# A nanobody against SdhE, edit by edit

The surface that this binder covers on SdhE, an FAD assembly factor from Pseudomonas syringae pv. syringae, is built from helices and their adjoining loops. It mixes nonpolar side chains with polar and charged ones. The binder is a 125-residue nanobody, and both chains are numbered sequentially, not by an antibody scheme.

Target sequence: MVEDVELNRLYWHSRRGMLELDVLLVPFVREVYPHLNDVDRDLYRRLLTCEDQDMFGWFMQRAESEDAELQRMVRMILDRVQPQ

Starting binder: EVQLVESGGGVVQPGGSLRLSCAASGFTDDSPPMYWYRQAAGIERELIASIFLRNITVYVDSVKGRFTISRDNSENTMYLQMNSLRAEDTGLYYCAKLVFRLSPRGKVLGDIIYWGQGTLVTVSS

Modelled complex:
Amino acid sequence: MVEDVELNRLYWHSRRGMLELDVLLVPFVREVYPHLNDVDRDLYRRLLTCEDQDMFGWFMQRAESEDAELQRMVRMILDRVQPQ
Amino acid sequence: EVQLVESGGGVVQPGGSLRLSCAASGFTDDSPPMYWYRQAAGIERELIASIFLRNITVYVDSVKGRFTISRDNSENTMYLQMNSLRAEDTGLYYCAKLVFRLSPRGKVLGDIIYWGQGTLVTVSS
């Protein structure tokens, strides 16, 4: 019950309305987030507070976050879709 | 100078196929987001497919299963394979490329979309 409510809230926050972000974030919150430890779950929630423009640049690998922990989460999400 | 040039448009019967190409030149970025849009007469230009990162692809429902976007990074060329064409697919097809604007410190300031001139696809019996 509590976990289901939290995941539903995160699902809605993961939907940014930007095609590239939605394709990366929504499957991640469905497939990976439930299995993360508490530190990484908190880090994902913190990532969602960032502006879409910043995240878009990070996920398209044109910029990096100055916050090393946020950049670690960006890498984790990208690794799921695994570029060669 | 930066340039996007579409080719491959033409006249085809319903059920037929066409392959569109988009040659990109003068750009320095690697594996940028790129898109195919189309515009039918009297309608706003609509996104139909995108490709980003290495080869993640996304399609609108109206073309899913019939169109395939791909690219050859060694030739800086993007493609759209169009199968099972229908009359409603008639229109001017544009490729587009997104370039991020960065500050000197590497912060994202926004983005710019570059457009080709378009290639005409006519599906008629």

All structures and binding changes described here are computed predictions, not experimental observations. Each variant edits the baseline, the best binder so far, and is compared with it.

## Tyr35→Lys

Binder Tyr35, in CDR1, lies against target Glu20 and hydrogen-bonds to it. With lysine in place, the target is predicted to be engaged slightly better than by the starting design.

Lys35 forms a salt bridge with Glu20, and this charge pairing probably explains the gain. The variant becomes the baseline.

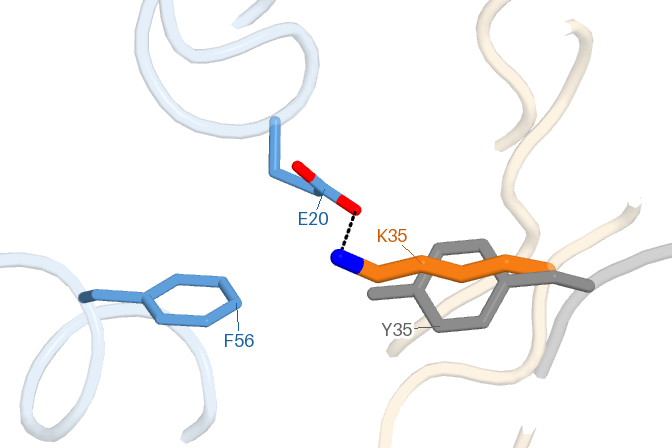
Tyr35→Lys beside target Glu20 and Phe56, with the old side chain gray, the new one orange and target residues blue. Throughout, dashed lines are the polar contacts of just the one model drawn; the text follows the consensus of the predictions, so the two can differ.

## Leu102→Gln/Lys107→Asn/Gly110→Gln

In CDR3, Leu102 grazes target Arg62 and Ala63, Lys107 pairs with target Asp54, and Gly110 brushes target Gln53. Scoring the three edits suggests essentially unchanged binding.

None of the new amides holds a steady contact, although binder Leu109 now meets target Arg62 and Ala63. The lost salt bridge seems dispensable or compensated here. The baseline stays.

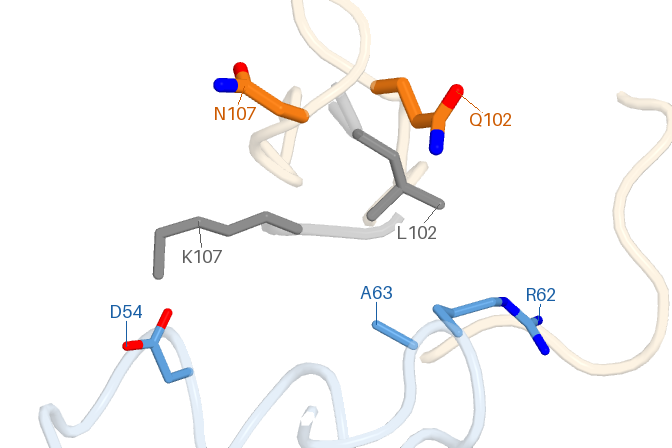
Leu102→Gln/Lys107→Asn with target Asp54, Arg62 and Ala63.

## Val108→Phe

Val108, in CDR3, rests against target Gln53. Upon its change to phenylalanine, the complex is expected to form less readily.

The ring also reaches target Gly57, but binder Ser50 and Val58 lose their packing against target Glu20 and Val23, respectively. In this setting the extra bulk may unsettle the rest of the interface.

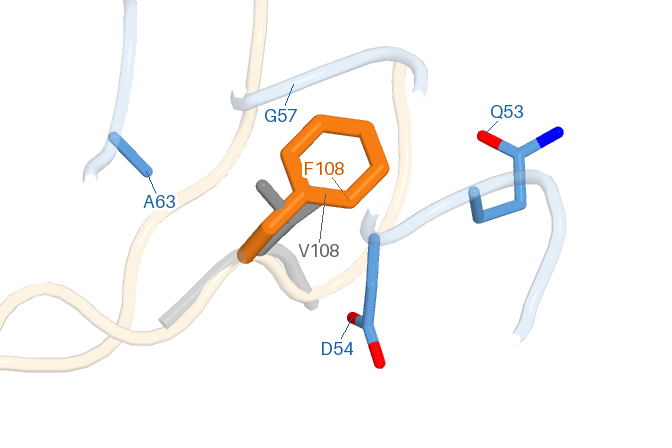
Val108→Phe with target Gln53, Asp54, Gly57 and Ala63.

## Pro33→Val/Leu98→Lys/Lys107→Arg/Val108→Phe

Pro33 in CDR1 covers target Phe56 and Met60. In CDR3, Leu98, Lys107 and Val108 meet target Phe56, Asp54 and Gln53, respectively. Following these edits, predicted binding is reduced.

Lys98 pairs with target Glu20, Arg107 pairs with target Glu51 and Asp54, and Phe108 settles against target Met18, Gln53 and Phe56. Val33 makes only glancing contact, however, and binder Leu47 and Ser50 lose contacts, which may outweigh the additions.

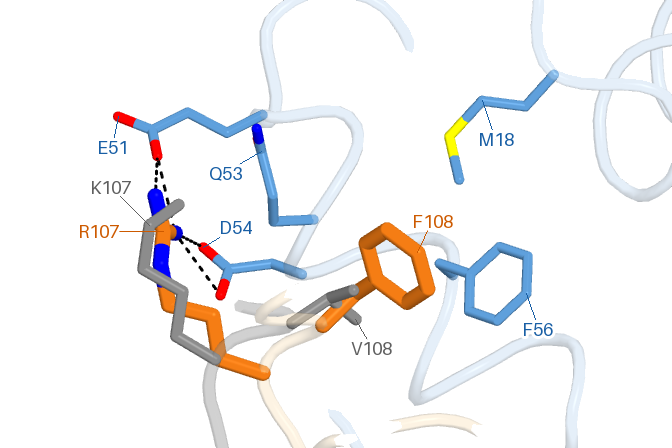
Val108→Phe/Lys107→Arg with target Met18, Glu51, Gln53, Asp54 and Phe56, the old binder overlaid on the new pose.

## Pro33→Val/Asn55→Gly/Lys107→Arg

Pro33 lies on target Phe56 and Met60, Asn55 in CDR2 has no lasting partner, and Lys107 pairs with target Asp54. Introducing these edits lowers predicted affinity sharply.

Val33 keeps the proline's contacts, Gly55 stays unengaged, and Arg107 turns to target Glu66. These modest changes do not explain so large a loss.

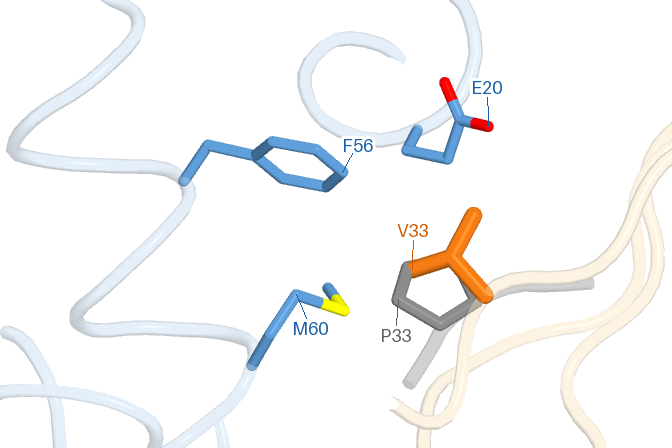
Pro33→Val with target Glu20, Phe56 and Met60.

## Pro33→Val/Leu102→Phe/Val108→Phe

Pro33 contacts target Phe56 and Met60, Leu102 skims target Arg62 and Ala63, and Val108 touches target Gln53. This variant's modelled engagement with the target likely fades.

The binder shifts. Phe102 covers target Phe56, Gly57, Met60 and Arg62, Phe108 reaches target Met18, and binder Val33 and Phe100 move against target Glu20. That carboxylate loses its hydrogen bond to binder Ser50, and enclosing it with nonpolar groups may be costly.

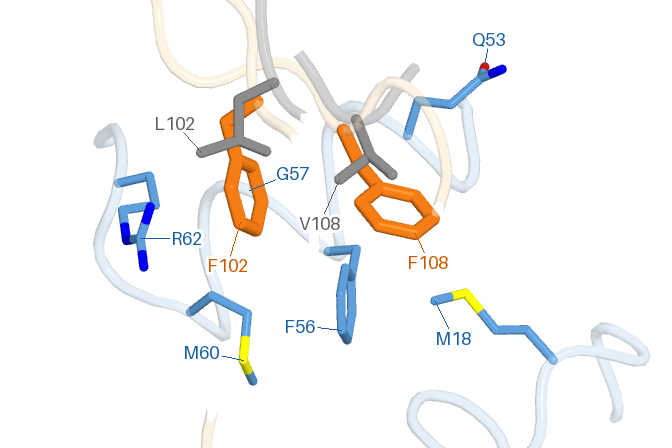
Val108→Phe/Leu102→Phe with target Met18, Gln53, Phe56 and Met60, the old binder overlaid on the new pose.

## Ile56→His/Lys107→Leu/Gly110→Tyr

Ile56 in CDR2 sits against target Val81, Lys107 pairs with target Asp54, and Gly110 grazes target Gln53. With these edits in place, the target is predicted to be engaged far worse than by the baseline.

No reliable bound arrangement emerges. A more polar residue at a nonpolar contact, a lost charge or a ring in place of glycine could each contribute.

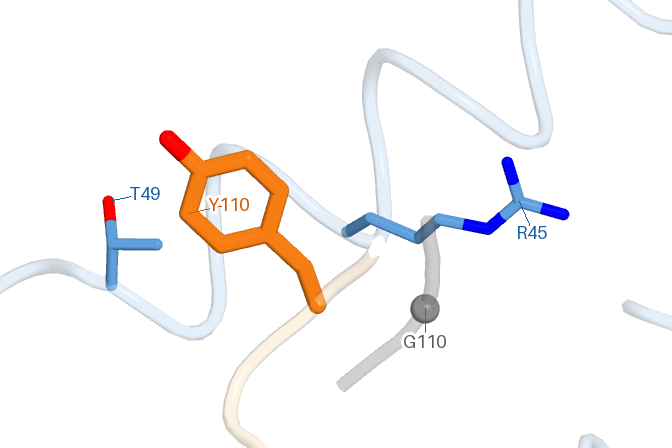
Gly110→Tyr with target Arg45 and Thr49, the old binder overlaid on the new pose.

## Lys35→Tyr/Asn55→Gly/Lys107→Arg/Leu109→Glu

Lys35 and Lys107 pair with target Glu20 and Asp54, respectively, Asn55 is unengaged, and Leu109 in CDR3 brushes target Gln53. Scoring these edits suggests much poorer binding.

In a shifted pose, Tyr35 hydrogen-bonds to target Glu20 and Arg107 bridges target Glu51 and Asp54, while Gly55 and Glu109 find no partner. Leaving Glu20 without a positive counterpart may be part of the cost.

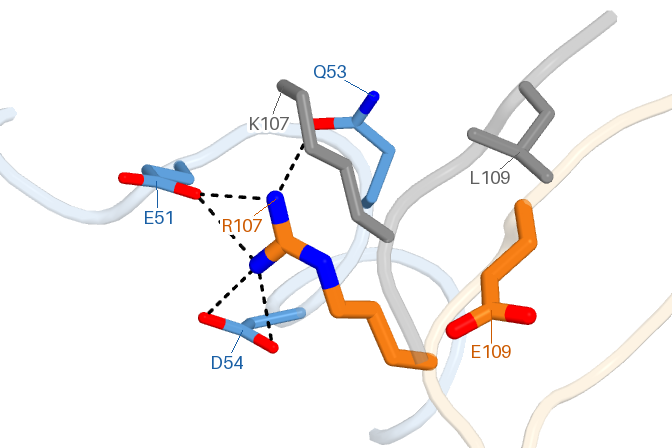
Lys107→Arg/Leu109→Glu with target Glu51, Gln53 and Asp54, the old binder overlaid on the new pose.

## Leu53→Met/Tyr59→Trp/Val108→Tyr

In CDR2, Leu53 lies against target Met60, Gln61 and Gln82, and Tyr59 skims target Leu19. Val108 meets target Gln53. Upon these edits, the complex is expected to form far less readily.

The binder cannot be placed with confidence. Each replacement is longer or bulkier, so crowding is plausible, but no single edit can be blamed.

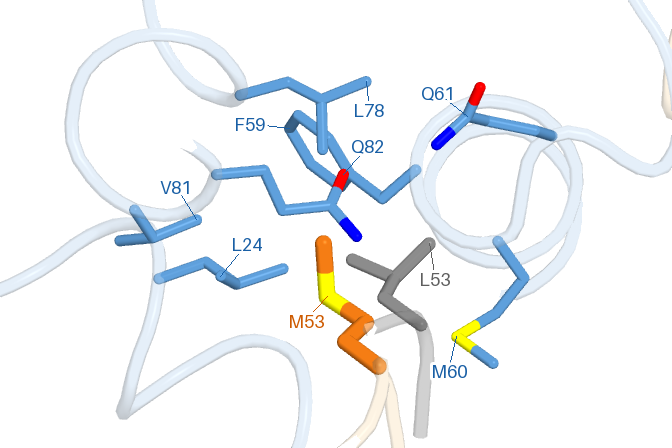
Leu53→Met with target Leu24, Met60, Gln61, Leu78 and Gln82.

## Phe52→Leu/Arg54→Pro/Leu102→Phe

In CDR2, Phe52 spans target Glu20, Val23 and Met60, and Arg54 makes a backbone hydrogen bond to target Gln82. Leu102 grazes target Arg62 and Ala63. Following these edits, computed binding is greatly reduced.

The complex has no dependable geometry. Leucine offers less surface than phenylalanine, and proline restricts the backbone and lacks an amide hydrogen, so CDR2 may lose its fit.

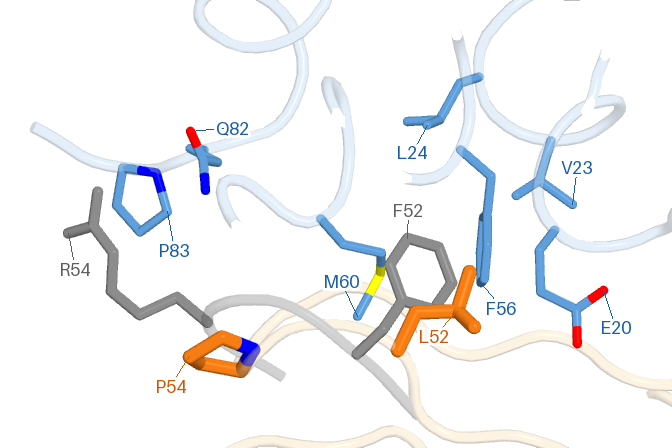
Phe52→Leu/Arg54→Pro with target Glu20, Val23, Met60 and Gln82.

## Pro33→Val/Phe52→Tyr/Arg54→Pro/Lys107→Arg

Pro33 and Phe52 share target Met60, Arg54 bonds to target Gln82, and Lys107 pairs with target Asp54. Introducing these edits lowers predicted affinity steeply.

Again no trustworthy pose results. Pro54, shared with the preceding variant, is a reasonable suspect, although both variants also replace Phe52.

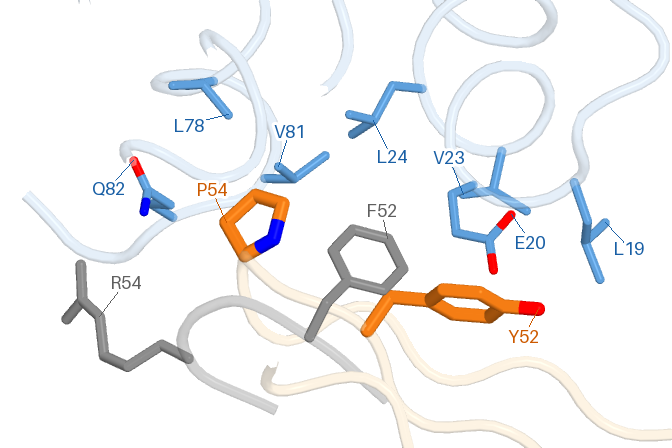
Phe52→Tyr/Arg54→Pro with target Leu19, Glu20, Val23, Val81 and Gln82.

## Leu53→Asn/Val58→Lys/Leu98→Phe

Leu53 contacts target Met60, Gln61 and Gln82, Val58 in CDR2 covers target Leu19 and Val23, and Leu98 touches target Phe56. This variant's modelled engagement likely falls away sharply.

Its position on the target is unresolved. Asparagine and lysine are costly to strip of water, which probably makes them poor substitutes at largely nonpolar contacts.

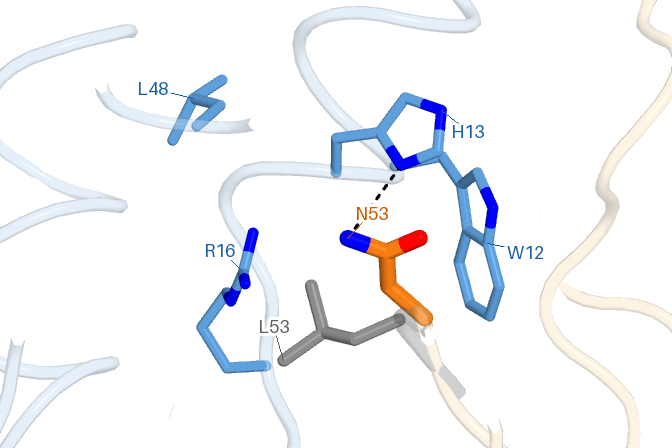
Leu53→Asn with target Trp12, His13, Arg16 and Leu48, the old binder overlaid on the new pose.

## Leu98→Lys/Leu102→Phe/Lys107→Arg/Val108→Phe

The baseline still carries only Tyr35→Lys. Its Leu98, Lys107 and Val108 meet target Phe56, Asp54 and Gln53, while Leu102 just reaches target Arg62 and Ala63. With these CDR3 edits in place, the target is predicted to be engaged slightly better.

The pose shifts. Lys98 pairs with target Glu20, and Arg107 with target Glu51 and Asp54. Phe102 covers target Phe56, Gly57, Met60 and Arg62. Phe108 lies on target Met18, Gln53 and Phe56, with a hydrogen bond between its backbone and that of Gln53.

The rings plausibly take over the packing on Phe56, leaving position 98 free to supply a charge. All four edits enter the baseline.

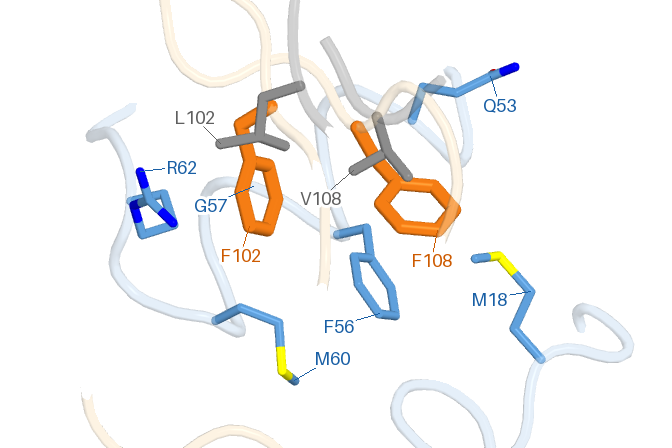
Val108→Phe/Leu102→Phe with target Met18, Gln53, Phe56 and Met60, the old binder overlaid on the new pose.

## Leu109→Glu

Leu109 now has no steady contact with the target. Scoring glutamate here suggests essentially unchanged binding.

Glu109 is equally unengaged, so the position seems to lie outside the interface in this pose. The edit is not kept.

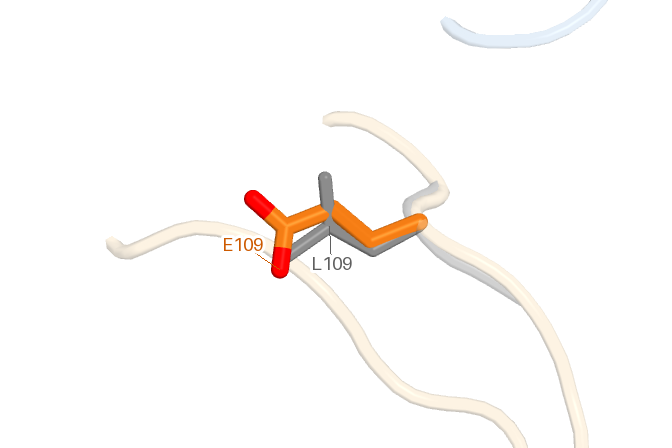
Leu109→Glu, with no target residue near enough to draw.

## Pro33→Val/Phe52→Leu/Lys98→Arg/Phe102→Leu

Pro33, Phe52 and Lys98 all meet target Glu20, with Phe52 also on target Val23 and Met60. Phe102 covers the patch around target Phe56. Upon these edits, the complex is expected to form less readily.

Val33 and Arg98 preserve their predecessors' contacts, but Leu52 touches only target Leu19 and Val23, and Leu102 only target Arg62. Lost aromatic cover over target Phe56 and Met60 is a likely cause.

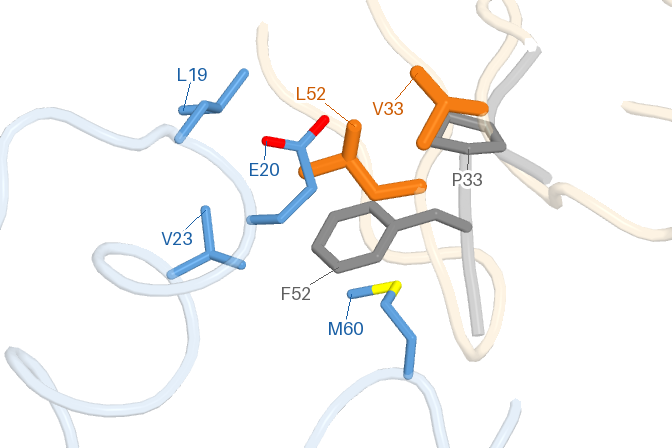
Phe52→Leu/Pro33→Val with target Leu19, Glu20, Val23 and Met60.

## Phe108→Val

Phe108 rests on target Met18, Gln53 and Phe56. Following its reversion to valine, predicted binding is reduced.

Valine keeps the backbone bond to Gln53 but misses Met18, and binder Phe102 slips off target Phe56 and Gly57. Phenylalanine at 108, unfavorable alone in the earlier baseline, thus helps here, perhaps because the two rings support each other's placement.

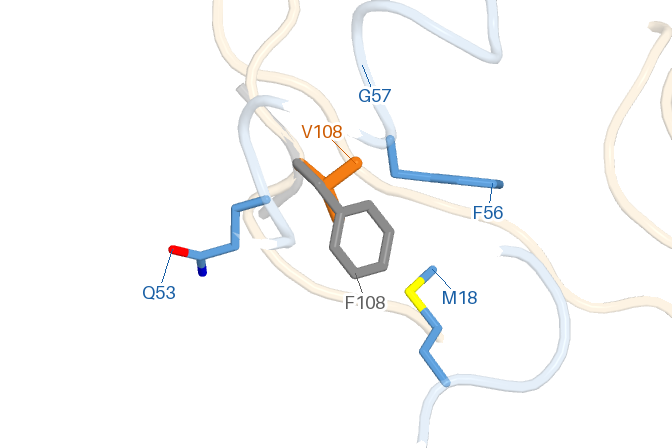
Phe108→Val with target Met18, Gln53, Phe56 and Gly57.

## Pro33→Val

Pro33 lies against target Glu20. Introducing valine keeps predicted affinity about level.

Val33 makes the same contact. Binder Lys35 loses its salt bridge to Glu20 while binder Asp30 gains one to target Arg62, possibly an even exchange. The baseline is unchanged.

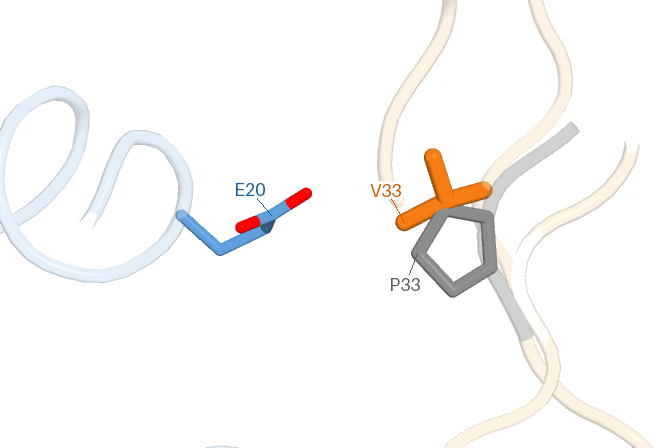
Pro33→Val with target Glu20.

## Pro33→Val/Lys35→Tyr/Asn55→Gly

Pro33 touches target Glu20, Lys35 pairs with it, and Asn55 grazes target Pro83. This variant's modelled engagement likely intensifies.

Tyr35 hydrogen-bonds to Glu20, Val33 only brushes it, and Gly55 has no steady contact. Binder Asp30, Phe52 and Arg54 gain contacts with target Arg62, Leu19 and Leu78, respectively. With binder Lys98 already balancing Glu20, a neutral donor may suit it better than a second lysine, though the tyrosine's share is not isolated. All three edits are kept.

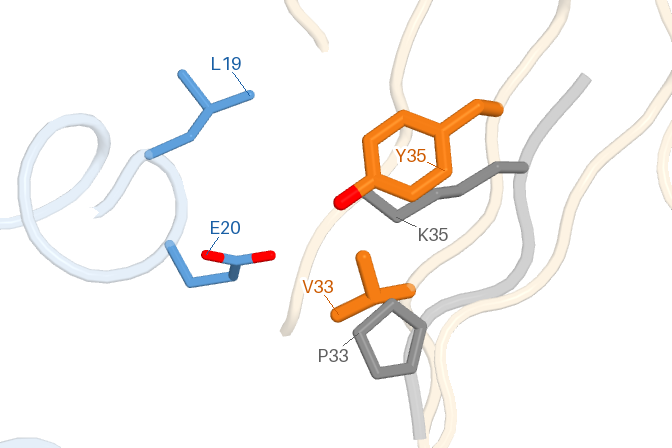
Lys35→Tyr/Pro33→Val with target Leu19 and Glu20.

## The resulting binder

This last variant is the best overall, differing from the start by Pro33→Val/Asn55→Gly/Leu98→Lys/Leu102→Phe/Lys107→Arg/Val108→Phe. It is predicted to bind far better than the starting design, with moderate confidence in the modelled interface.

Final binder: EVQLVESGGGVVQPGGSLRLSCAASGFTDDSPVMYWYRQAAGIERELIASIFLRGITVYVDSVKGRFTISRDNSENTMYLQMNSLRAEDTGLYYCAKKVFRFSPRGRFLGDIIYWGQGTLVTVSS

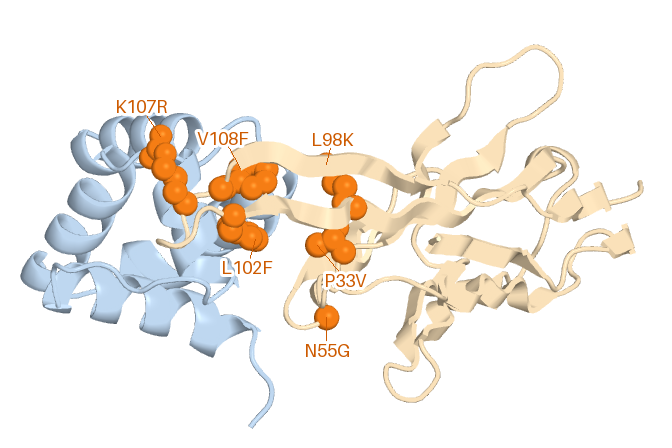
The final complex, with the target pale blue, the binder pale orange and side chains that differ from the start as orange spheres.

## What SdhE asks of a binder

The predictions favor a positive partner for target Glu20, best supplied by binder Lys98 alongside a hydrogen bond from Tyr35. They also favor aromatic cover for target Met18, Phe56 and Met60, provided by binder Phe100, Phe102 and Phe108. Around this core, binder Arg107 pairs with target Glu51 and Asp54, and binder Asp30 with target Arg62.

These features appear to work as a set. Among designs carrying Val33 and Lys35, the four CDR3 edits together fare better than versions lacking either Phe102 or the Lys98/Arg107 pair, and Phe108 introduced alone lowers predicted binding.

In CDR2, the predictions favor keeping Phe52, Leu53 and Ile56 nonpolar against target Leu19, Val23, Leu24, Met60 and Val81. Polar replacements there, proline at binder position 54 and lysine at 58 are best avoided, although each appears only alongside other edits. Binder positions 33 and 109 seem more tolerant once CDR3 is remodelled, accepting valine and glutamate, respectively, with little predicted change.